# Mutations in a minibinder against (S)-2-hydroxypropylphosphonic acid epoxidase

The target was (S)-2-hydroxypropylphosphonic acid epoxidase from Gammaproteobacteria.

Target sequence: MDVRTLAVGKAHLEALLATRKMTLEHLQDVRHDATQVYFDGLEHLQNVAQYLAIPLSEFFVGQTQSDLDDGVKIARRNGGFKREEIRGGVHYYTYEHLVTTNQDPGLMALRLDLHSDDEQPLRLNGGHGSREIVYVTRGAVRVRWVGDNDELKEDVLNEGDSIFILPNVPHSFTNHVGGAKSEIIAINYG

Starting binder sequence: MDEDDKNKTDYEKLQDRLDKKLLQTGKEFLEKYGDDKYSELNELLSKIVDEWLSDFIKEQAEKPWN

The predicted pose of the binder on its target:
């Protein structure tokens, strides 16, 4: 019985099923107790993963040690990782990382202080392999990005405005008002 | 045209590689040690996922995001 059994945390599996609006009862060929769900080997688990359209690796995420306190993790301002972004000698950003968790490795959220404006050379990033939403918390921000046919596009975002950016779209954020220090939150996911 | 496949995220790409790694590792493990070691296989696969995701998080922290 237990010779060919792979176990997955019951709460974790239920969370995965909920993303597909399903419950454990929709998996009629699995056994479970109060804390675990048991699969008849790796092939059984892979078939379930394919049925749910969920990567096999998701079943193993966080199975070692959760970094959450009963489903919650708090990060304090100035307690997180910070770094400076210098581009061609120009100070562009101070990044501060927001909370991260080993329960959602694809999520990376950042607070940025913006240090560059139109008096400095424009330096776009090369794009990145995540989806991104940016929200302006303070000041006015000039966003630039590369559109279709390598056209440079731009607009001004005011406090409370937001922008969505697809993976691999080059972009940058600068202060719209010279000498100002605007702030944005950038949430990368996917 | 399937534009979304062309815009697969770095995490989604990692998951593809990780799924292949888990399946190959599982196949090799079971061929070598047999069916009565599934607890050890469960630990091994969980460790691989944890290590690869930890490395991914570390790499992502150093990117020029904006």
């Amino acid at each position: 019985m237990d010779v060919r059994t792979l176990a997955v945390g019951k709460a974790h599996l239920e969370a995965l099923l909920a993303t597909r609006k399903m419950t454990l009862e929709h998996l009629q060929d699995v056994r479970h107790d109060a804390t675990q769900v048991y699969f008849d080997g790796l092939e059984h688990l892979q078939n379930v993963a394919q049925y749910l359209a969920i990567p096999l690796s998701e079943f193993f995420v966080g199975q070692t040690q959760s970094d959450l306190d009963d489903g919650v993790k708090i990060a304090r301002r100035n307690g997180g990782f910070k770094r400076e972004e210098i581009r061609g000698g120009v100070h562009y950003y101070t990044y501060e990382h927001l909370v991260t968790t080993n329960q959602d490795p694809g999520l990376m959220a950042l607070r940025l202080d913006l240090h560059s404006d139109d008096e400095q050379p424009l330096r776009l990033n090369g794009g990145h392999g995540s989806r991104e939403i940016v929200y302006v918390t303070r000041g006015a921000v000039r966003v630039r990005w590369v559109g279709d046919n390598d056209e440079l596009k731009e607009d001004v975002l005011n406090e409370g405005d937001s922008i969505f950016i697809l993976p691999n779209v080059p972009h940058s954020f600068t202060n719209h008002v010279g000498g100002a220090k605007s702030e944005i939150i950038a949430i990368n996911y996917g | 045209m399937d534009e979304d496949d062309k815009n697969k995220t770095d995490y989604e790409k990692l998951q593809d590689r990780l799924d292949k790694k888990l399946l190959q590792t599982g196949k090799e493990f079971l061929e070598k040690y047999g069916d009565d070691k599934y607890s050890e296989l469960n630990e091994l696969l969980s460790k691989i996922v944890d290590e690869w995701l930890s490395d991914f998080i570390k790499e992502q922290a150093e990117k020029p995001w904006n």

All structures and binding effects described here were computed rather than measured.

## Y11R

After Y11R, the binder was predicted to bind more loosely, and the starting design remained the running best. In the binder's second helix, Tyr11 had hydrogen-bonded to target Glu58 and packed against Pro105, Gly106 and Gly190. Arginine formed salt bridges with target Glu58 and Asp104 but left both glycines, suggesting that charge pairing could not replace a flat ring lying on this surface.

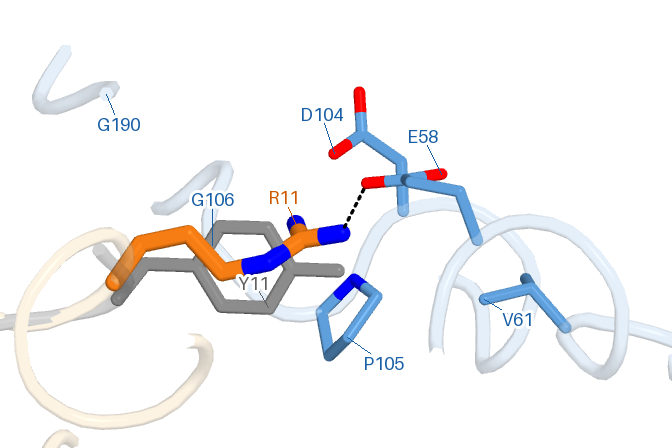
Y11R near target Glu58, Asp104, Pro105, Gly106 and Gly190, with the old side chain gray, the new one orange and target residues blue. In every panel, a dashed line is a polar contact in that particular model; the text counts only contacts that most of the models share.

## S46L and W65Y

Following S46L and W65Y, the binder was predicted to bind more strongly, and this mutant became the running best. In the third helix, Ser46 had only grazed target Phe60, Gln63 and Thr64, whereas the larger, nonpolar leucine packed against them. In the C-terminal tail, Tyr65 retained tryptophan's packing on target Met108, Leu110, His128 and Asn188, but lost that on Tyr95 and some backbone hydrogen bonds. Neither mutation could be credited alone.

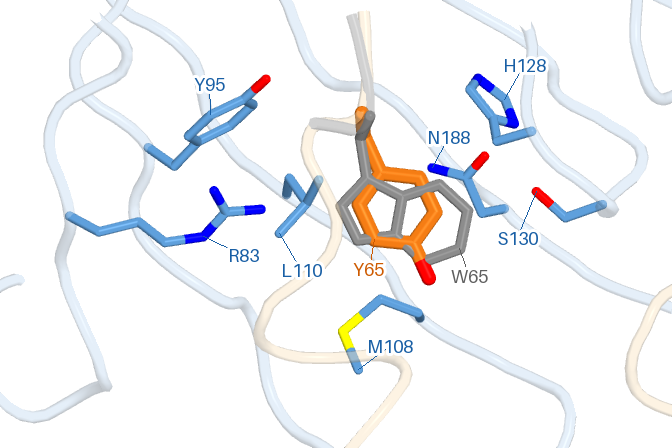
W65Y among target Tyr95, Met108, Leu110, His128 and Asn188.

## N7G and E12K

Together, N7G and E12K appeared neutral for predicted binding and were not retained. Position 7, in the first helix, touched the target only lightly as either residue. Lysine at position 12 abolished the glutamate's salt bridge with target Arg131, so that pairing seemed dispensable.

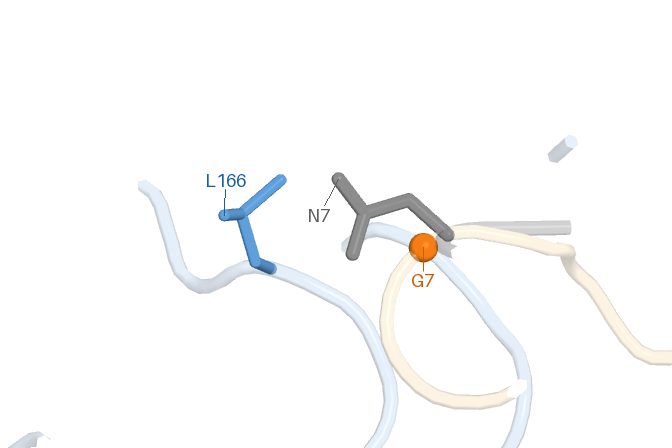
N7G near target Leu166.

## Y11T and K63Q

The predicted affinity of the Y11T/K63Q mutant fell behind that of the running best. The short Thr11 lost target Pro105 and scarcely reached Gly106 and Gly190. In the tail, Gln63 preserved the lysine's backbone hydrogen bond to target Arg83, making the missing ring the likelier cause.

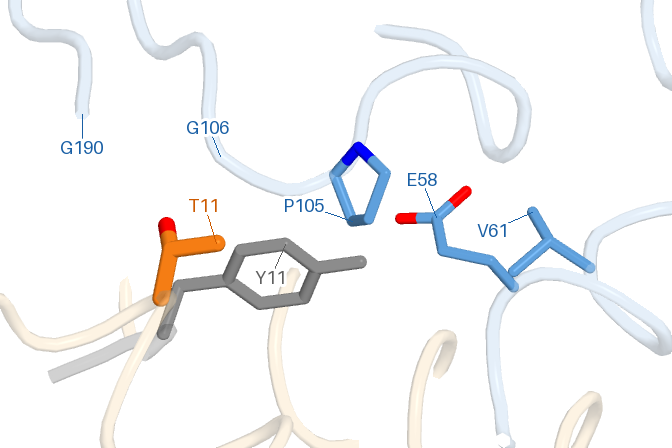
Y11T near target Pro105, Gly106 and Gly190.

## Y11D and E62A

After Y11D and E62A, modelled binding was far looser. Asp11 also gave up the ring's packing, and binder Thr9 lost contacts with target Ser130, Arg131 and Gly190. A carboxylate near target Glu58 may have added repulsion. Position 62, at the end of the third helix, merely brushed target Arg83 before and after, although its share of the loss was not isolated.

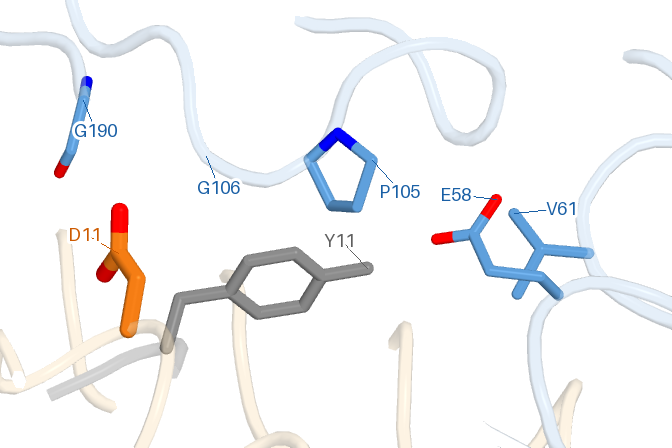
Y11D near target Glu58, Pro105, Gly106 and Gly190.

## L46A and Y65H

Following L46A and Y65H, the binder was expected to bind about as strongly as before, and the running best stood. Ala46 largely withdrew from target Phe60, Gln63 and Thr64. His65 still packed on target Met108 and His128 but left Leu110 and Asn188. The reduced packing at both sites carried no evident penalty.

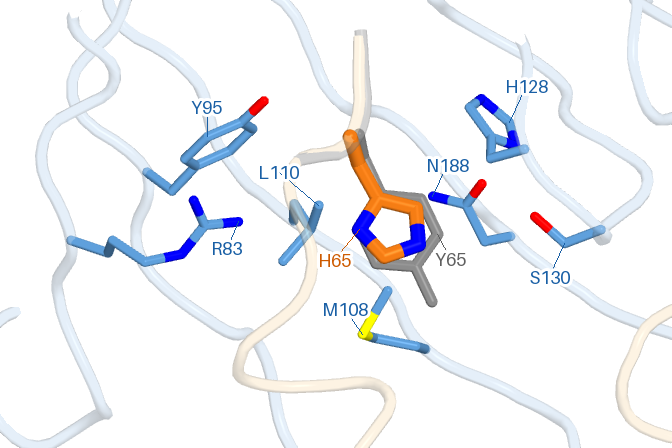
Y65H among target Met108, Leu110, His128 and Asn188.

## L18W and D36T

The combination of L18W and D36T appeared to hurt predicted binding. In the second helix, Trp18 packed only on target Ser57, as leucine had, while Thr36 in the third helix lost the aspartate's faint contact with target Val3. Binder Leu22 also left target Phe60, and binder Thr9 lost its hydrogen bond to target Gly190. The bulky indole may have shifted the helix, though it was not tested alone.

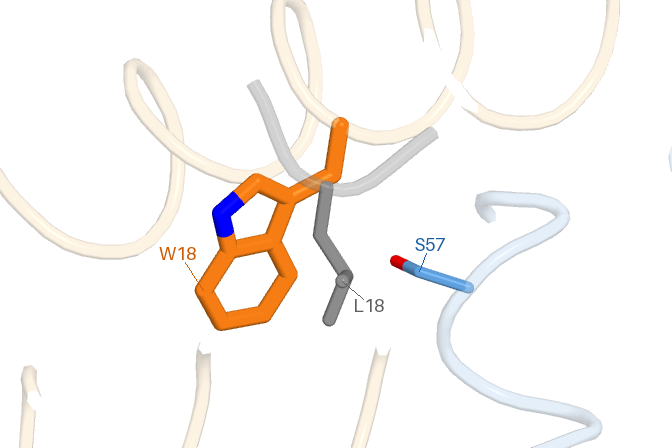
L18W beside target Ser57.

## V49T and Y65W

The computed affinity of the V49T/Y65W mutant came out about even with the running best, which was kept. In the third helix, the more polar Thr49 maintained valine's packing on target Phe60 but not on Val61. Trp65 regained packing on target Tyr95 and backbone hydrogen bonds to Asn125 and His128, without net benefit to the pair.

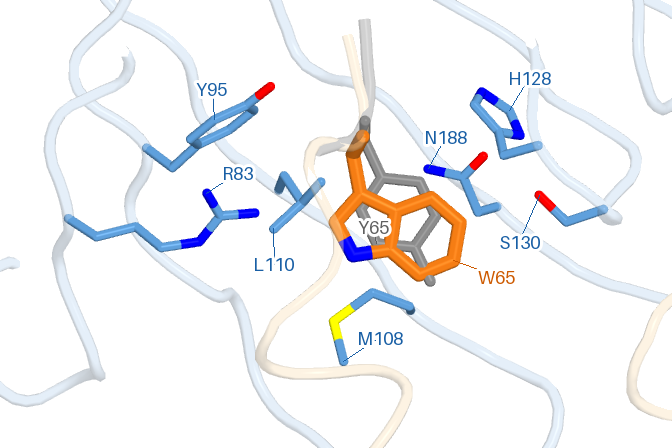
Y65W among target Tyr95, Met108, Leu110 and His128.

## A61L

After A61L, the binder was predicted to bind much as before, and the mutation was dropped. Near the end of the third helix, leucine traded alanine's backbone hydrogen bond with target Arg83 for packing on His97 and Met108. Binder Ile57 and Gln60 also settled against target Met108 while binder Tyr65 left it, so gains and losses may have cancelled.

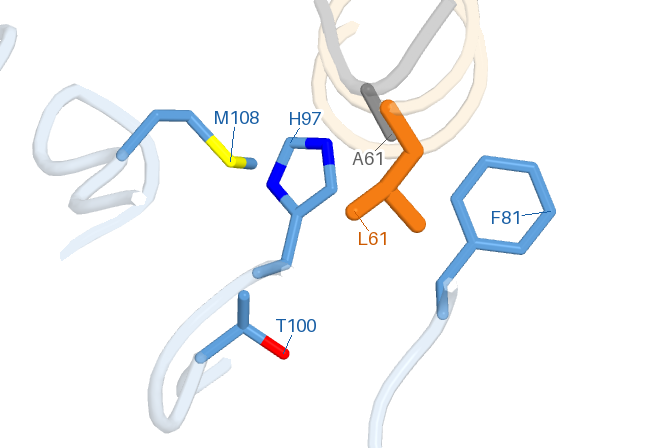
A61L near target Phe81, His97, Thr100 and Met108.

## Q60T

Following Q60T, modelled binding was about as strong as before, and the running best was unchanged. Both glutamine and threonine at this third-helix position only skimmed target Met108, consistent with a peripheral role.

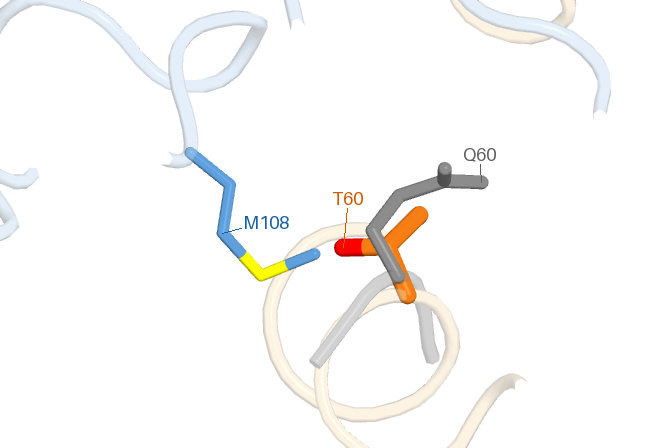
Q60T near target Met108.

## V49T and Y65F

Pairing V49T with Y65F seemed neutral in the prediction, and neither was kept. Thr49 again lost target Val61. Phe65 reproduced tyrosine's packing on target Met108, Leu110, His128 and Asn188 and added backbone hydrogen bonds to Asn125, His128 and His171, suggesting that the hydroxyl was unnecessary.

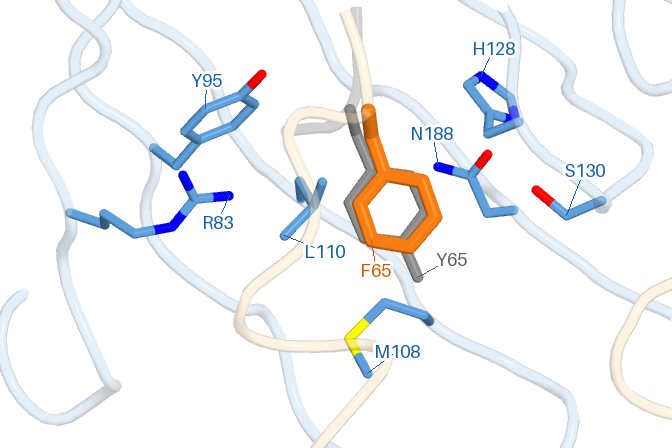
Y65F among target Met108, Leu110, His128 and Asn188.

## Y65L

The predicted affinity of the Y65L mutant was roughly level with the running best, which it did not replace. Leucine lost target Asn188 but still packed on Met108, Leu110 and His128, and its backbone bonded to Tyr95, Asn125, His128 and His171. This pocket apparently did not require an aromatic ring.

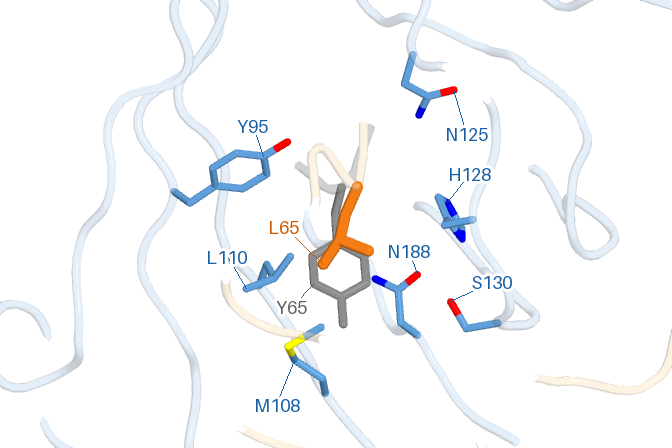
Y65L among target Tyr95, Met108, Leu110, Asn125 and His128.

## L53T

After L53T, the binder was predicted to bind more tightly, and the mutation was carried forward. In the third helix, Leu53 had packed on target Val61 and Pro105, whereas threonine kept only Pro105. Binder Phe56 now packed on that proline too, and the backbone of binder Lys6 bonded to target Asn168. The smaller side chain may have eased crowding, but the Phe56 contact had also appeared in mutants predicted to be weaker and could not by itself explain the gain.

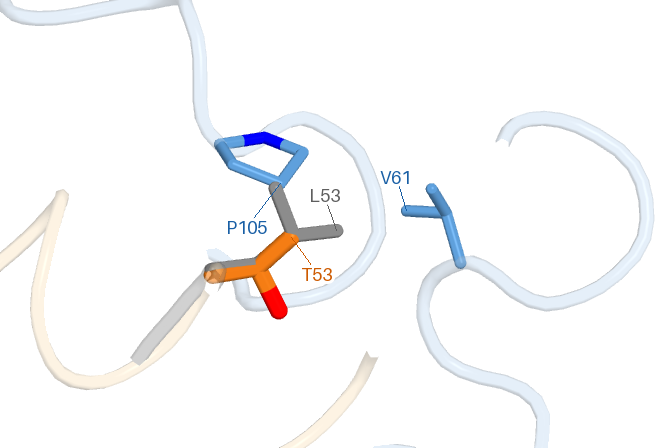
L53T near target Val61 and Pro105.

## L46A and Y65W

Following L46A and Y65W, expected binding was about as strong as that of the running best, so neither was adopted. Ala46 gave up leucine's packing on target Phe60 and Gln63, while Trp65 added packing on target Tyr95. The effects may have offset each other, or both may have been small.

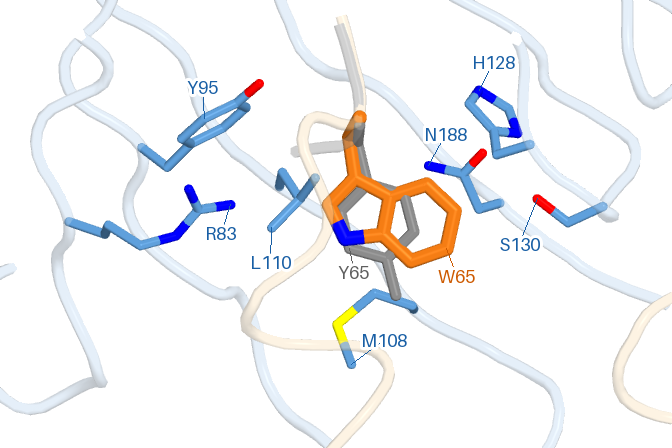
Y65W among target Tyr95, Met108, Leu110, His128 and Asn188.

## N7E and E62K

Introducing N7E and E62K appeared to help predicted binding, and both were retained. Asn7 had brushed target Arg131 and Pro167, whereas Glu7 made no persistent contact. Lys62, like the glutamate before it, only grazed target Arg83. Binder Tyr11 gained packing on target Glu58, and binder Lys6 lost its bond to target Asn168. These contacts did not clearly account for the improvement.

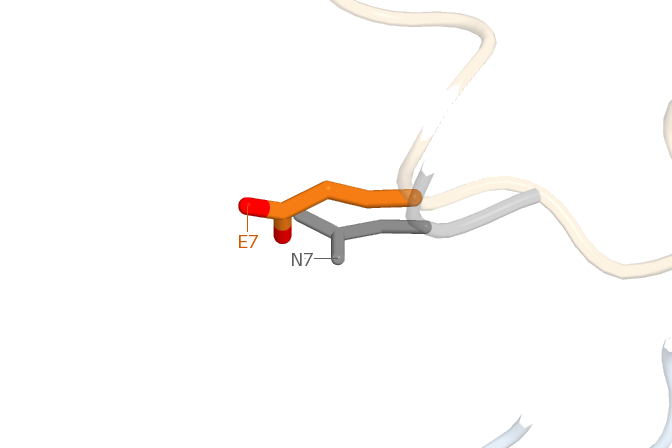
N7E, with no target residue close enough to be drawn.

## Final design and target preferences

The best design carried N7E, S46L, L53T, E62K and W65Y. It was predicted to bind far better than the starting design, with a confidently modelled interface.

Final binder sequence: MDEDDKEKTDYEKLQDRLDKKLLQTGKEFLEKYGDDKYSELNELLLKIVDEWTSDFIKEQAKKPYN

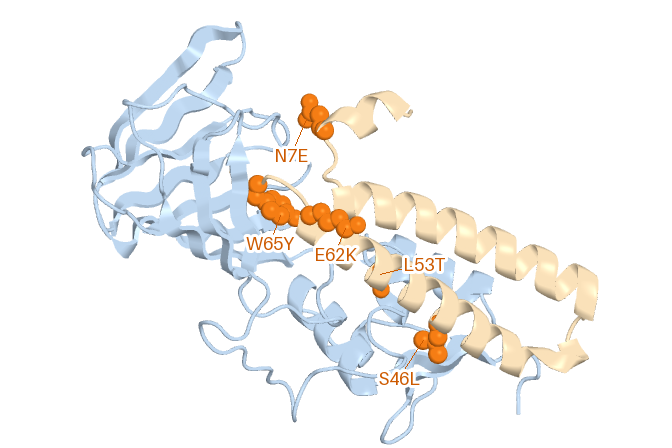
The final complex, with the target pale blue, the binder pale orange and side chains that differ from the start as orange spheres.

The predictions favored tyrosine at binder position 11, lying across target Pro105, Gly106 and Gly190. Nonpolar binder residues Leu22, Leu45, Leu46 and Val49 gathered around target Phe60, although mutants with Ala46 or Thr49 were tolerated. Beside target Pro105, threonine was preferred to leucine at position 53. The tail placed residue 65 against target Met108 and His128, where tyrosine, tryptophan, phenylalanine, leucine and histidine all seemed acceptable, perhaps because the backbone supplied the hydrogen bonds.

Other binder residues contributed contacts but were never varied. Asp19 hydrogen-bonded to target Leu56 and Ser57, and Asp35 paired with target Arg4. Tyr38 and Asn42 engaged the target's N-terminal strand, and Asn66 bonded to target Arg87, Tyr93, Tyr95 and Glu132.

The predictions argued most consistently against arginine, threonine or aspartate at position 11, and more tentatively against added bulk at position 18. Extra salt bridges or hydrophobic contacts did not by themselves ensure stronger predicted binding.